# A minibinder on the helical surface of arginine–tRNA ligase

A lone tryptophan stands out among the mostly aliphatic side chains of this site on arginine–tRNA ligase from Actinomycetes. Its partner here is a 63-residue, three-helix minibinder. All structures, and the binding effects judged from them, are computed rather than measured.

Target sequence: MFYVQYAHARTQQVAVNAKSMGVDHSNFDPSLLNHATETDLLAKLSELPRLAIQAAEFREPHRIARYLEEVAGSYHRWYDNCRVIPLSDKPVEPIHSTRLWLNDAAGVVLRNGLNLLGVSAPERM

Starting binder: MSPKIFALSKSFVYYLVAAGSDEFSKATKRRFKRDLIQAMRDYFGSDVADEYLRVIDVQEANQ

Predicted starting complex, target first:
């Protein structure tokens, strides 16, 4: 769970830093999300609806924990390969705003999953 | 990623971000939620979509 908490804290730091650098939610064009780690993260997040139904029906918290570890792994691989915030002196572009949407969605999934398991979702670590 | 999974993922990102934010109007949040449930209905069928709607309604009521 520490790995999941770490990933959640990273999503929050990215969001804070993005806001300070002028990246906002003004654009969402998922056709721009074409890096392999982006499509992996997006697909991983979309597994949650079916998992949530199964978890509620069968009360299997280990499935939620395993899923959150997978989300955290996919998020870190994406983070390592894809910039949400432009490099110094580069302009903010639609890709950055689009990636902020993806980052924030990952943060929500991680927070909601941690809350279901009764574990804190820290803003910083 | 298949076109169906891509469409569902897009709707899910909209819903997740808007539901957790004060930056979006109630009307916008309702629209994104409706669009997500329709995308789930199109991809998984009505039974799965209706079950997920019940799950997120409970989740929202507990907030």
């Amino acid at each position: 769970m520490f790995y999941v908490q770490y990933a959640h804290a990273r999503t929050q730091q990215v969001a804070v830093n993005a806001k300070s650098m002028g990246v906002d939610h003004s654009n969402f064009d998922p056709s721009l999300l074409n890096h392999a780690t982006e499509t992996d993260l997006l697909a991983k997040l979309s597994e949650l609806p079916r998992l949530a139904i199964q978890a509620a029906e069968f009360r299997e918290p280990h499935r939620i924990a395993r899923y959150l570890e997978e989300v955290a792994g996919s998020y870190h691989r994406w983070y390592d390969n894809c910039r949400v915030i432009p490099l110094s002196d580069k302009p903010v572009e639609p890709i950055h705003s689009t990636r902020l949407w993806l980052n924030d969605a990952a943060g929500v999934v991680l927070r909601n999953g941690l809350n279901l398991l009764g574990v804190s979702a820290p803003e910083r670590m | 990623m298949s076109p169906k999974i891509f469409a569902l993922s897009k709707s899910f990102v909209y819903y997740l971000v808007a539901a957790g934010s004060d930056e979006f109007s109630k009307a916008t949040k309702r629209r994104f939620k409706r669009d997500l449930i329709q995308a789930m209905r199109d991809y998984f069928g009505s039974d799965v979509a209706d079950e997920y709607l019940r799950v997120i309604d409970v989740q929202e009521a507990n907030q």

Initially, the binder's first helix runs past target Leu42 and Ser46 toward that tryptophan, Trp101, while its other helices meet target Pro49, Arg50 and Ile53. Each variant is built on the incumbent, the best design so far, and replaces it only by ranking higher.

## 1. S9I+Q59E

Given S9I+Q59E, the model expects diminished binding. Binder Ser9 touches target Leu42 and hydrogen-bonds to Ser46, a bond isoleucine's side chain cannot make; binder Gln59 has no steady partner. The variant cannot be placed reliably, so blaming the missing hydroxyl is an inference.

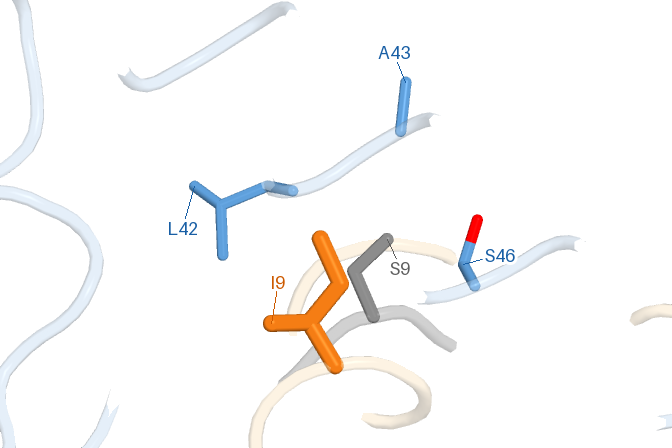
S9I, with the old side chain in gray, the new in orange, and target Leu42, Ala43 and Ser46 in blue. Here and below, any dashes link polar atoms that lie close in one sampled model; a bond that most other predictions lack is treated as absent in the text.

## 2. S9T+F44V

Introducing S9T+F44V is predicted to lower binding. Threonine keeps the hydroxyl but adds a branch beside target Leu42, while valine replaces the ring lying against target Arg50. No dependable complex emerges, and either swap could be responsible.

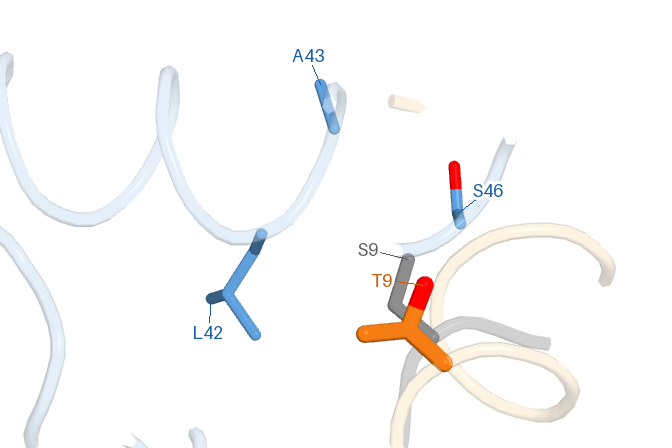
S9T beside target Leu42, Ala43 and Ser46.

## 3. M40Q

M40Q is computed to be unfavorable. Met40, on the binder's second helix, rests on target Pro49. The new arrangement is uncertain, but a polar amide plausibly suits that hydrocarbon ring less well.

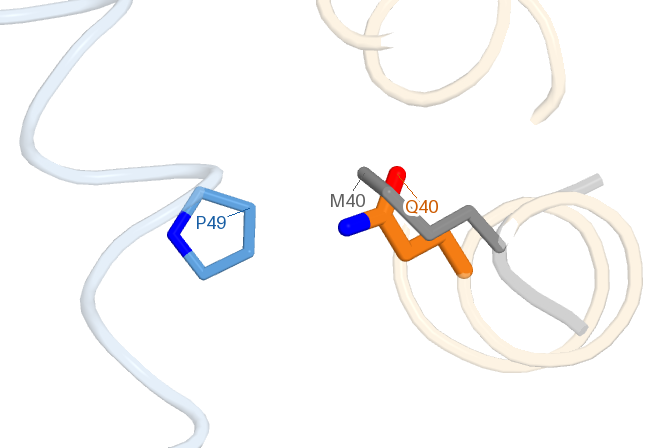
M40Q beside target Pro49.

## 4. F12Y+V17T

For F12Y+V17T, the predicted verdict is strongly destabilizing for binding. Binder Phe12 lies among target Leu45, Ser46, Leu48 and Pro49, and binder Val17 against target His25, Trp101, Asp104 and Ala105. Both swaps bring hydroxyls to largely nonpolar contacts, perhaps explaining why no convincing fit appears.

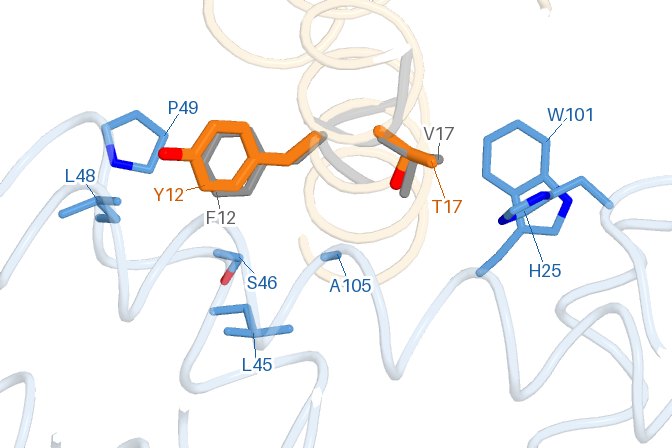
F12Y+V17T with target residues including Leu45, Pro49 and Trp101.

## 5. S9A+L16F

With S9A+L16F, modelled binding deteriorates sharply. Alanine forfeits the hydroxyl that bonds to target Ser46, and phenylalanine may crowd the spot where binder Leu16 meets target Ala105, Val108 and Val109. The structure is too uncertain to confirm either idea.

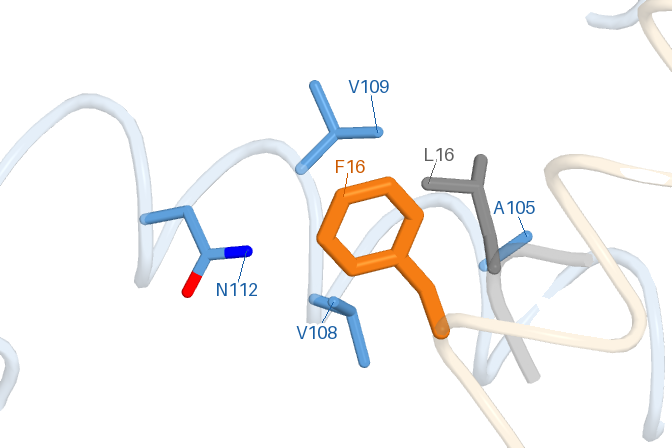
L16F beside target Ala105, Val108, Val109 and Asn112.

## 6. V55M

Given V55M, the model expects improved binding. On the binder's third helix, valine reaches only target Ile53, whereas methionine also covers Ala52. The added nonpolar contact probably explains the gain, and this variant becomes the incumbent.

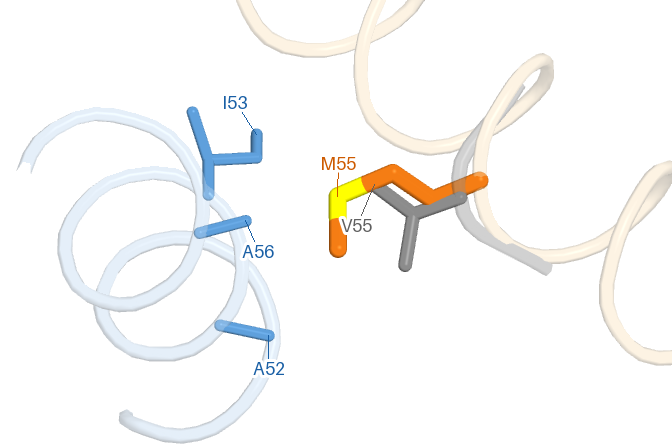
V55M beside target Ala52, Ile53 and Ala56.

## 7. M40F

Introducing M40F is predicted to lower binding greatly, leaving no trustworthy arrangement. The rigid ring may not fit where methionine lies against target Pro49, suggesting that hydrophobicity alone is insufficient.

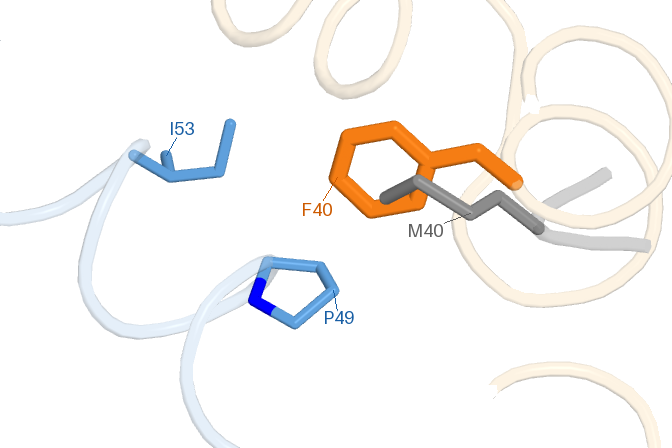
M40F beside target Pro49 and Ile53.

## 8. L8K+F24Y

L8K+F24Y is computed to be highly unfavorable. Binder Leu8 only grazes target Ser46, while Phe24, in a binder loop, leans on target Trp101. The new charge or hydroxyl could be costly to bury, but the complex remains unresolved.

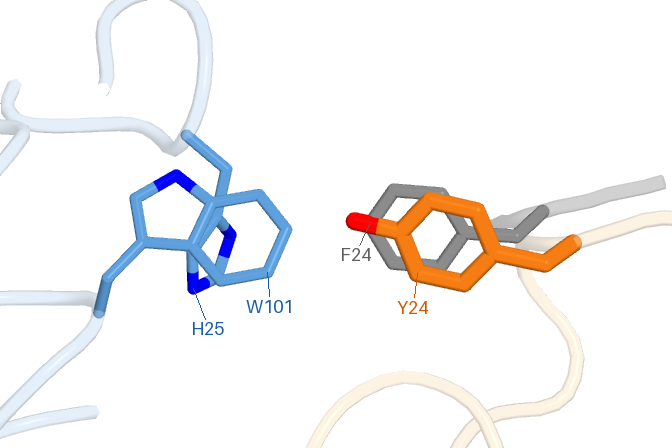
F24Y beside target His25 and Trp101.

## 9. F12L+F44Y

For F12L+F44Y, the predicted verdict is strongly stabilizing for binding, and both swaps carry forward. Binder Leu12 keeps target Ser46 and Pro49 but releases Leu45 and Leu48, while binder Leu16 shifts from target Ala105 to Leu48. Tyrosine retains the contact with target Arg50. The smaller leucine may let the helix settle better, though the contacts hardly explain so large a gain.

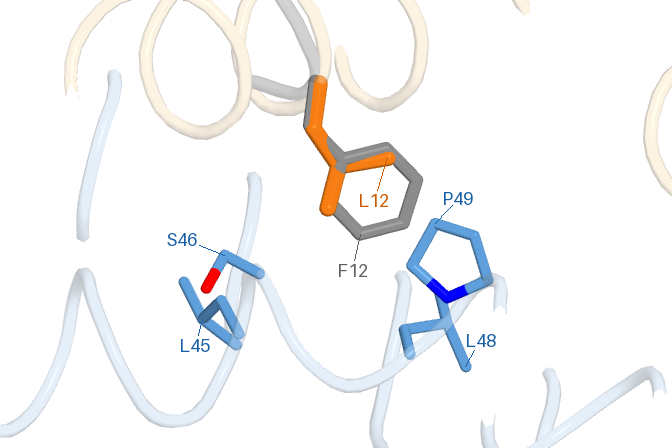
F12L among target Leu45, Ser46, Leu48 and Pro49.

## 10. V13L+Y44Q

With V13L+Y44Q, modelled binding falls far below the incumbent's. Binder Val13 sits among target Phe28, Trp101 and Ala105; leucine trades the tryptophan for target Leu42 and Leu102. Glutamine still reaches target Arg50 but offers no aromatic face. Either loss could matter.

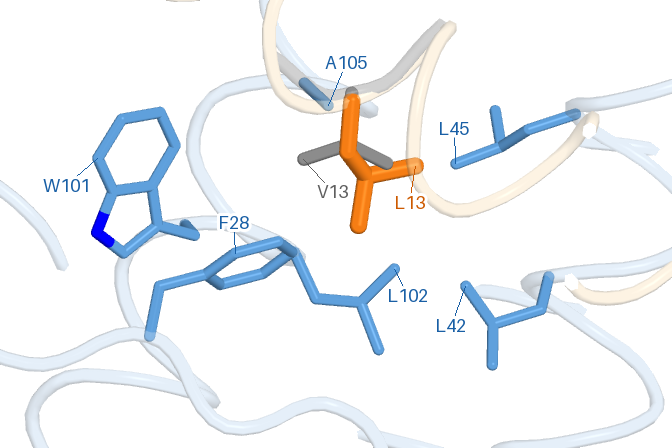
V13L among target residues including Phe28, Leu42 and Trp101.

## 11. V13W

Given V13W, the model expects greatly diminished binding and finds no credible placement. An indole is probably too large for the space valine occupies between target Phe28, Trp101 and Ala105.

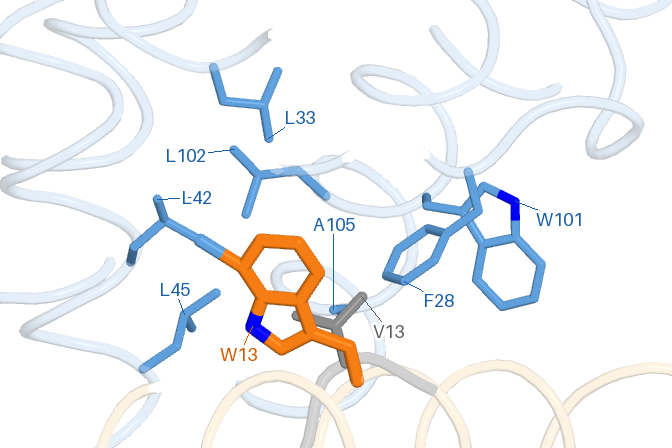
V13W among target residues including Phe28, Trp101 and Ala105.

## 12. Y52T

Introducing Y52T is predicted to lower binding steeply. Tyr52, on the binder's third helix, spans target Pro49 and Ile53, which threonine merely brushes. A new hydrogen bond from binder Tyr44 to the target's Ser46 backbone apparently cannot repay the lost coverage.

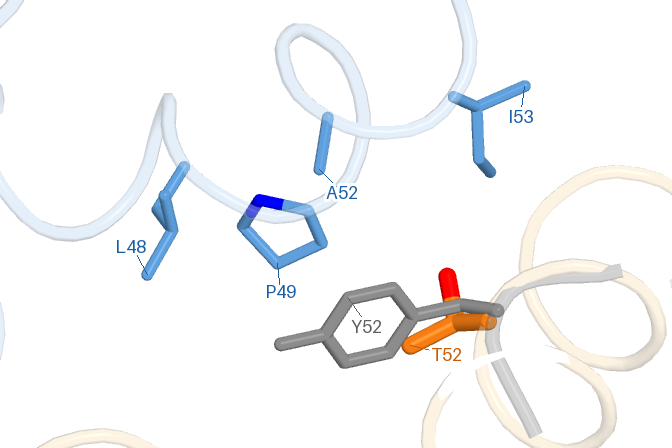
Y52T beside target Leu48, Pro49, Ala52 and Ile53.

## 13. F6K+Y52H

F6K+Y52H is computed to be very unfavorable. Lysine abandons the contacts of binder Phe6 with target Pro30 and Ser31, and histidine keeps target Pro49 but loses Ile53. Binder Leu12 also leaves target Ser46 and Pro49. Lost packing seems to outweigh new hydrogen bonds to that serine.

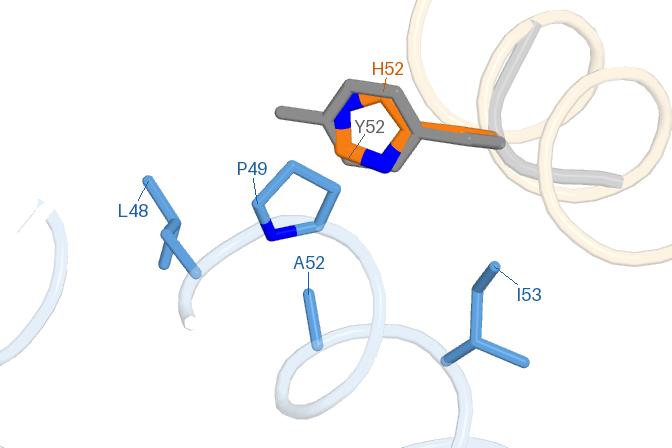
Y52H beside target Leu48, Pro49, Ala52 and Ile53.

## 14. V13I+M40T

For V13I+M40T, the predicted verdict is stabilizing for binding, making this the incumbent. Isoleucine preserves valine's beta branch and its contacts with target Phe28, Trp101 and Ala105, perhaps filling the space better. Threonine still meets target Pro49. Binder Tyr44 gains a hydrogen bond to the target's Ser46 backbone and binder Val48 reaches target Ile53, although contacts with target His25 lapse. Neither swap can claim sole credit.

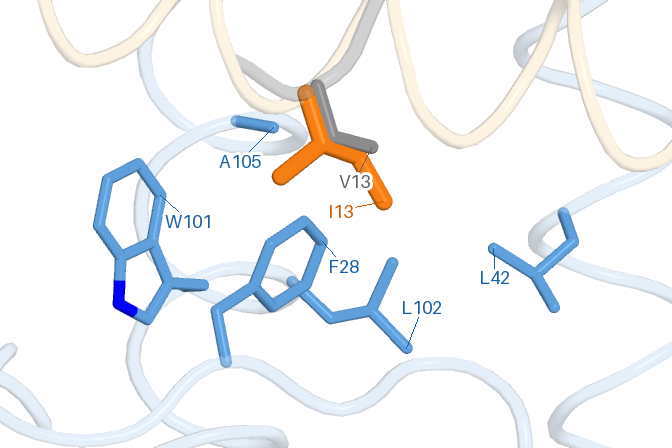
V13I among target residues including Phe28, Trp101 and Ala105.

## 15. M1N+I5H

With M1N+I5H, modelled binding holds about steady, so the incumbent stays. Asparagine gives up the contacts of binder Met1 with target Thr39, Leu42 and Ala43. Histidine settles against target Ala43 and Ser46, where isoleucine only skimmed the serine. Loss and gain may cancel.

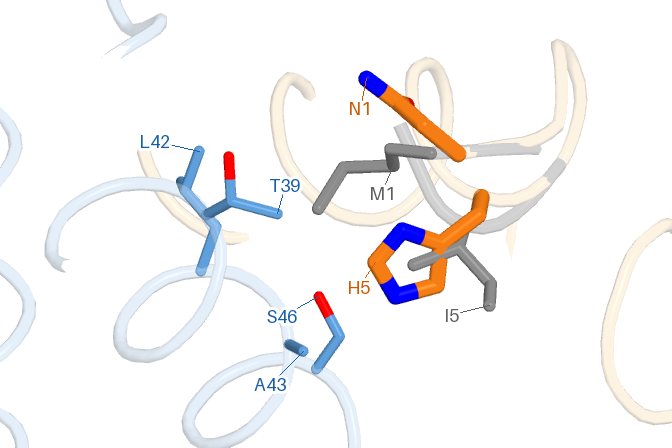
M1N+I5H beside target Thr39, Leu42, Ala43 and Ser46.

## 16. L8F+L12A

Given L8F+L12A, the model expects much weaker binding. Phenylalanine extends binder position 8 from target Ser46 to Pro49 as well, but alanine at binder position 12 loses steady contact. Bulk a turn away seemingly cannot replace that leucine, though the ring might itself be harmful.

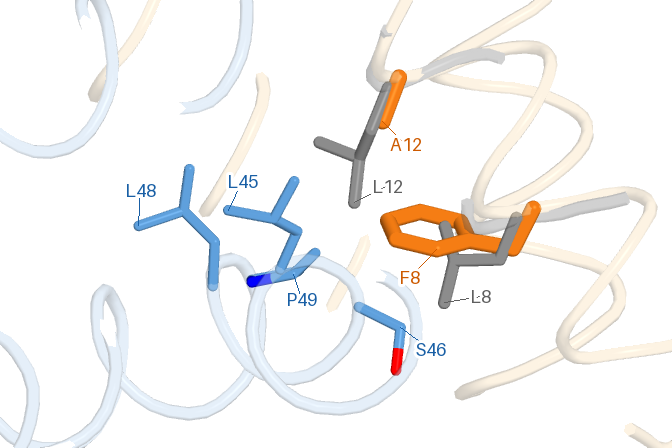
L8F+L12A beside target Leu45, Ser46, Leu48 and Pro49.

## 17. G20N

Introducing G20N is predicted to leave binding essentially intact, and the swap is not kept. Binder Gly20 has no lasting contact, whereas asparagine touches target Val108 and hydrogen-bonds to Arg111. The cost of shedding water may offset that bond.

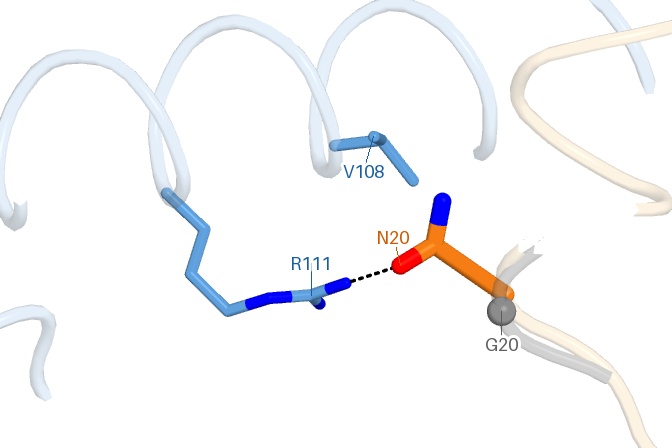
G20N beside target Val108 and Arg111.

## 18. Y14E+M55V

Y14E+M55V is computed to be favorable, and both swaps are kept. Glutamate retains tyrosine's contact with target Phe28 but not Trp101. The restored valine touches target Ala56 in addition to methionine's partners, Ala52 and Ile53, and binder Val17 and Glu23 regain target His25. Since methionine outranks valine in variant 6, glutamate may drive the gain, but the background has changed too.

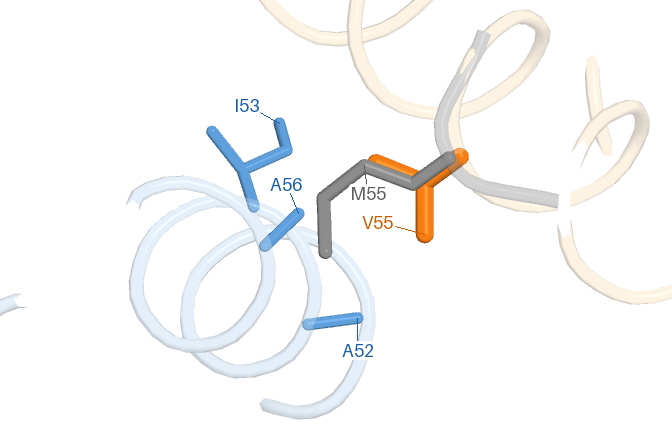
M55V beside target Ala52, Ile53 and Ala56.

## What this target wants

Variant 18 is the best overall, with predicted binding far better than the start's. It carries F12L+V13I+Y14E+M40T+F44Y.

Final binder: MSPKIFALSKSLIEYLVAAGSDEFSKATKRRFKRDLIQATRDYYGSDVADEYLRVIDVQEANQ

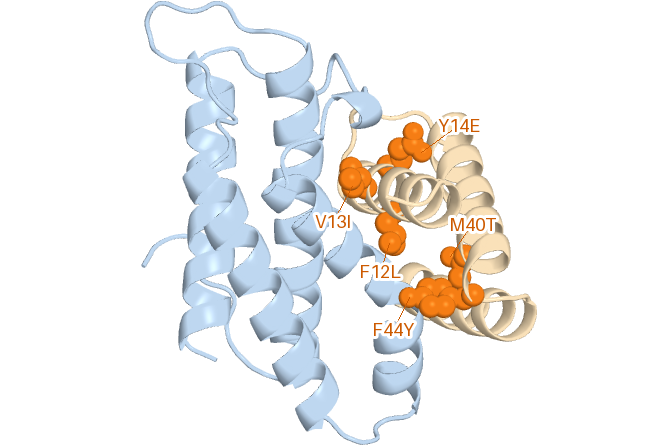
The final complex, with the target pale blue, the binder pale orange, and side chains that differ from the start as orange spheres.

Along the binder's first helix, the predictions favor medium-sized aliphatic side chains: Leu12 against target Leu48 and Pro49, Ile13 between target Phe28 and Trp101, and Leu16 and Val17 around target Ala105. Binder Phe6, Ser9 and Phe24 appear worth keeping, although the evidence comes from paired swaps.

Around target Pro49, Arg50 and Ile53, they favor aromatic rings at binder positions 44 and 52, supported by methionine or compact threonine at 40 and a nonpolar residue at 55. Binder positions 1, 5 and 20 look more tolerant, and 14 need not be aromatic.

The clearest things to avoid in the binder, each tested alone, are tryptophan at 13, phenylalanine or glutamine at 40, and shrinking Tyr52 to threonine. On this surface, the predictions reward matching shape more consistently than added bulk or extra hydrogen bonds.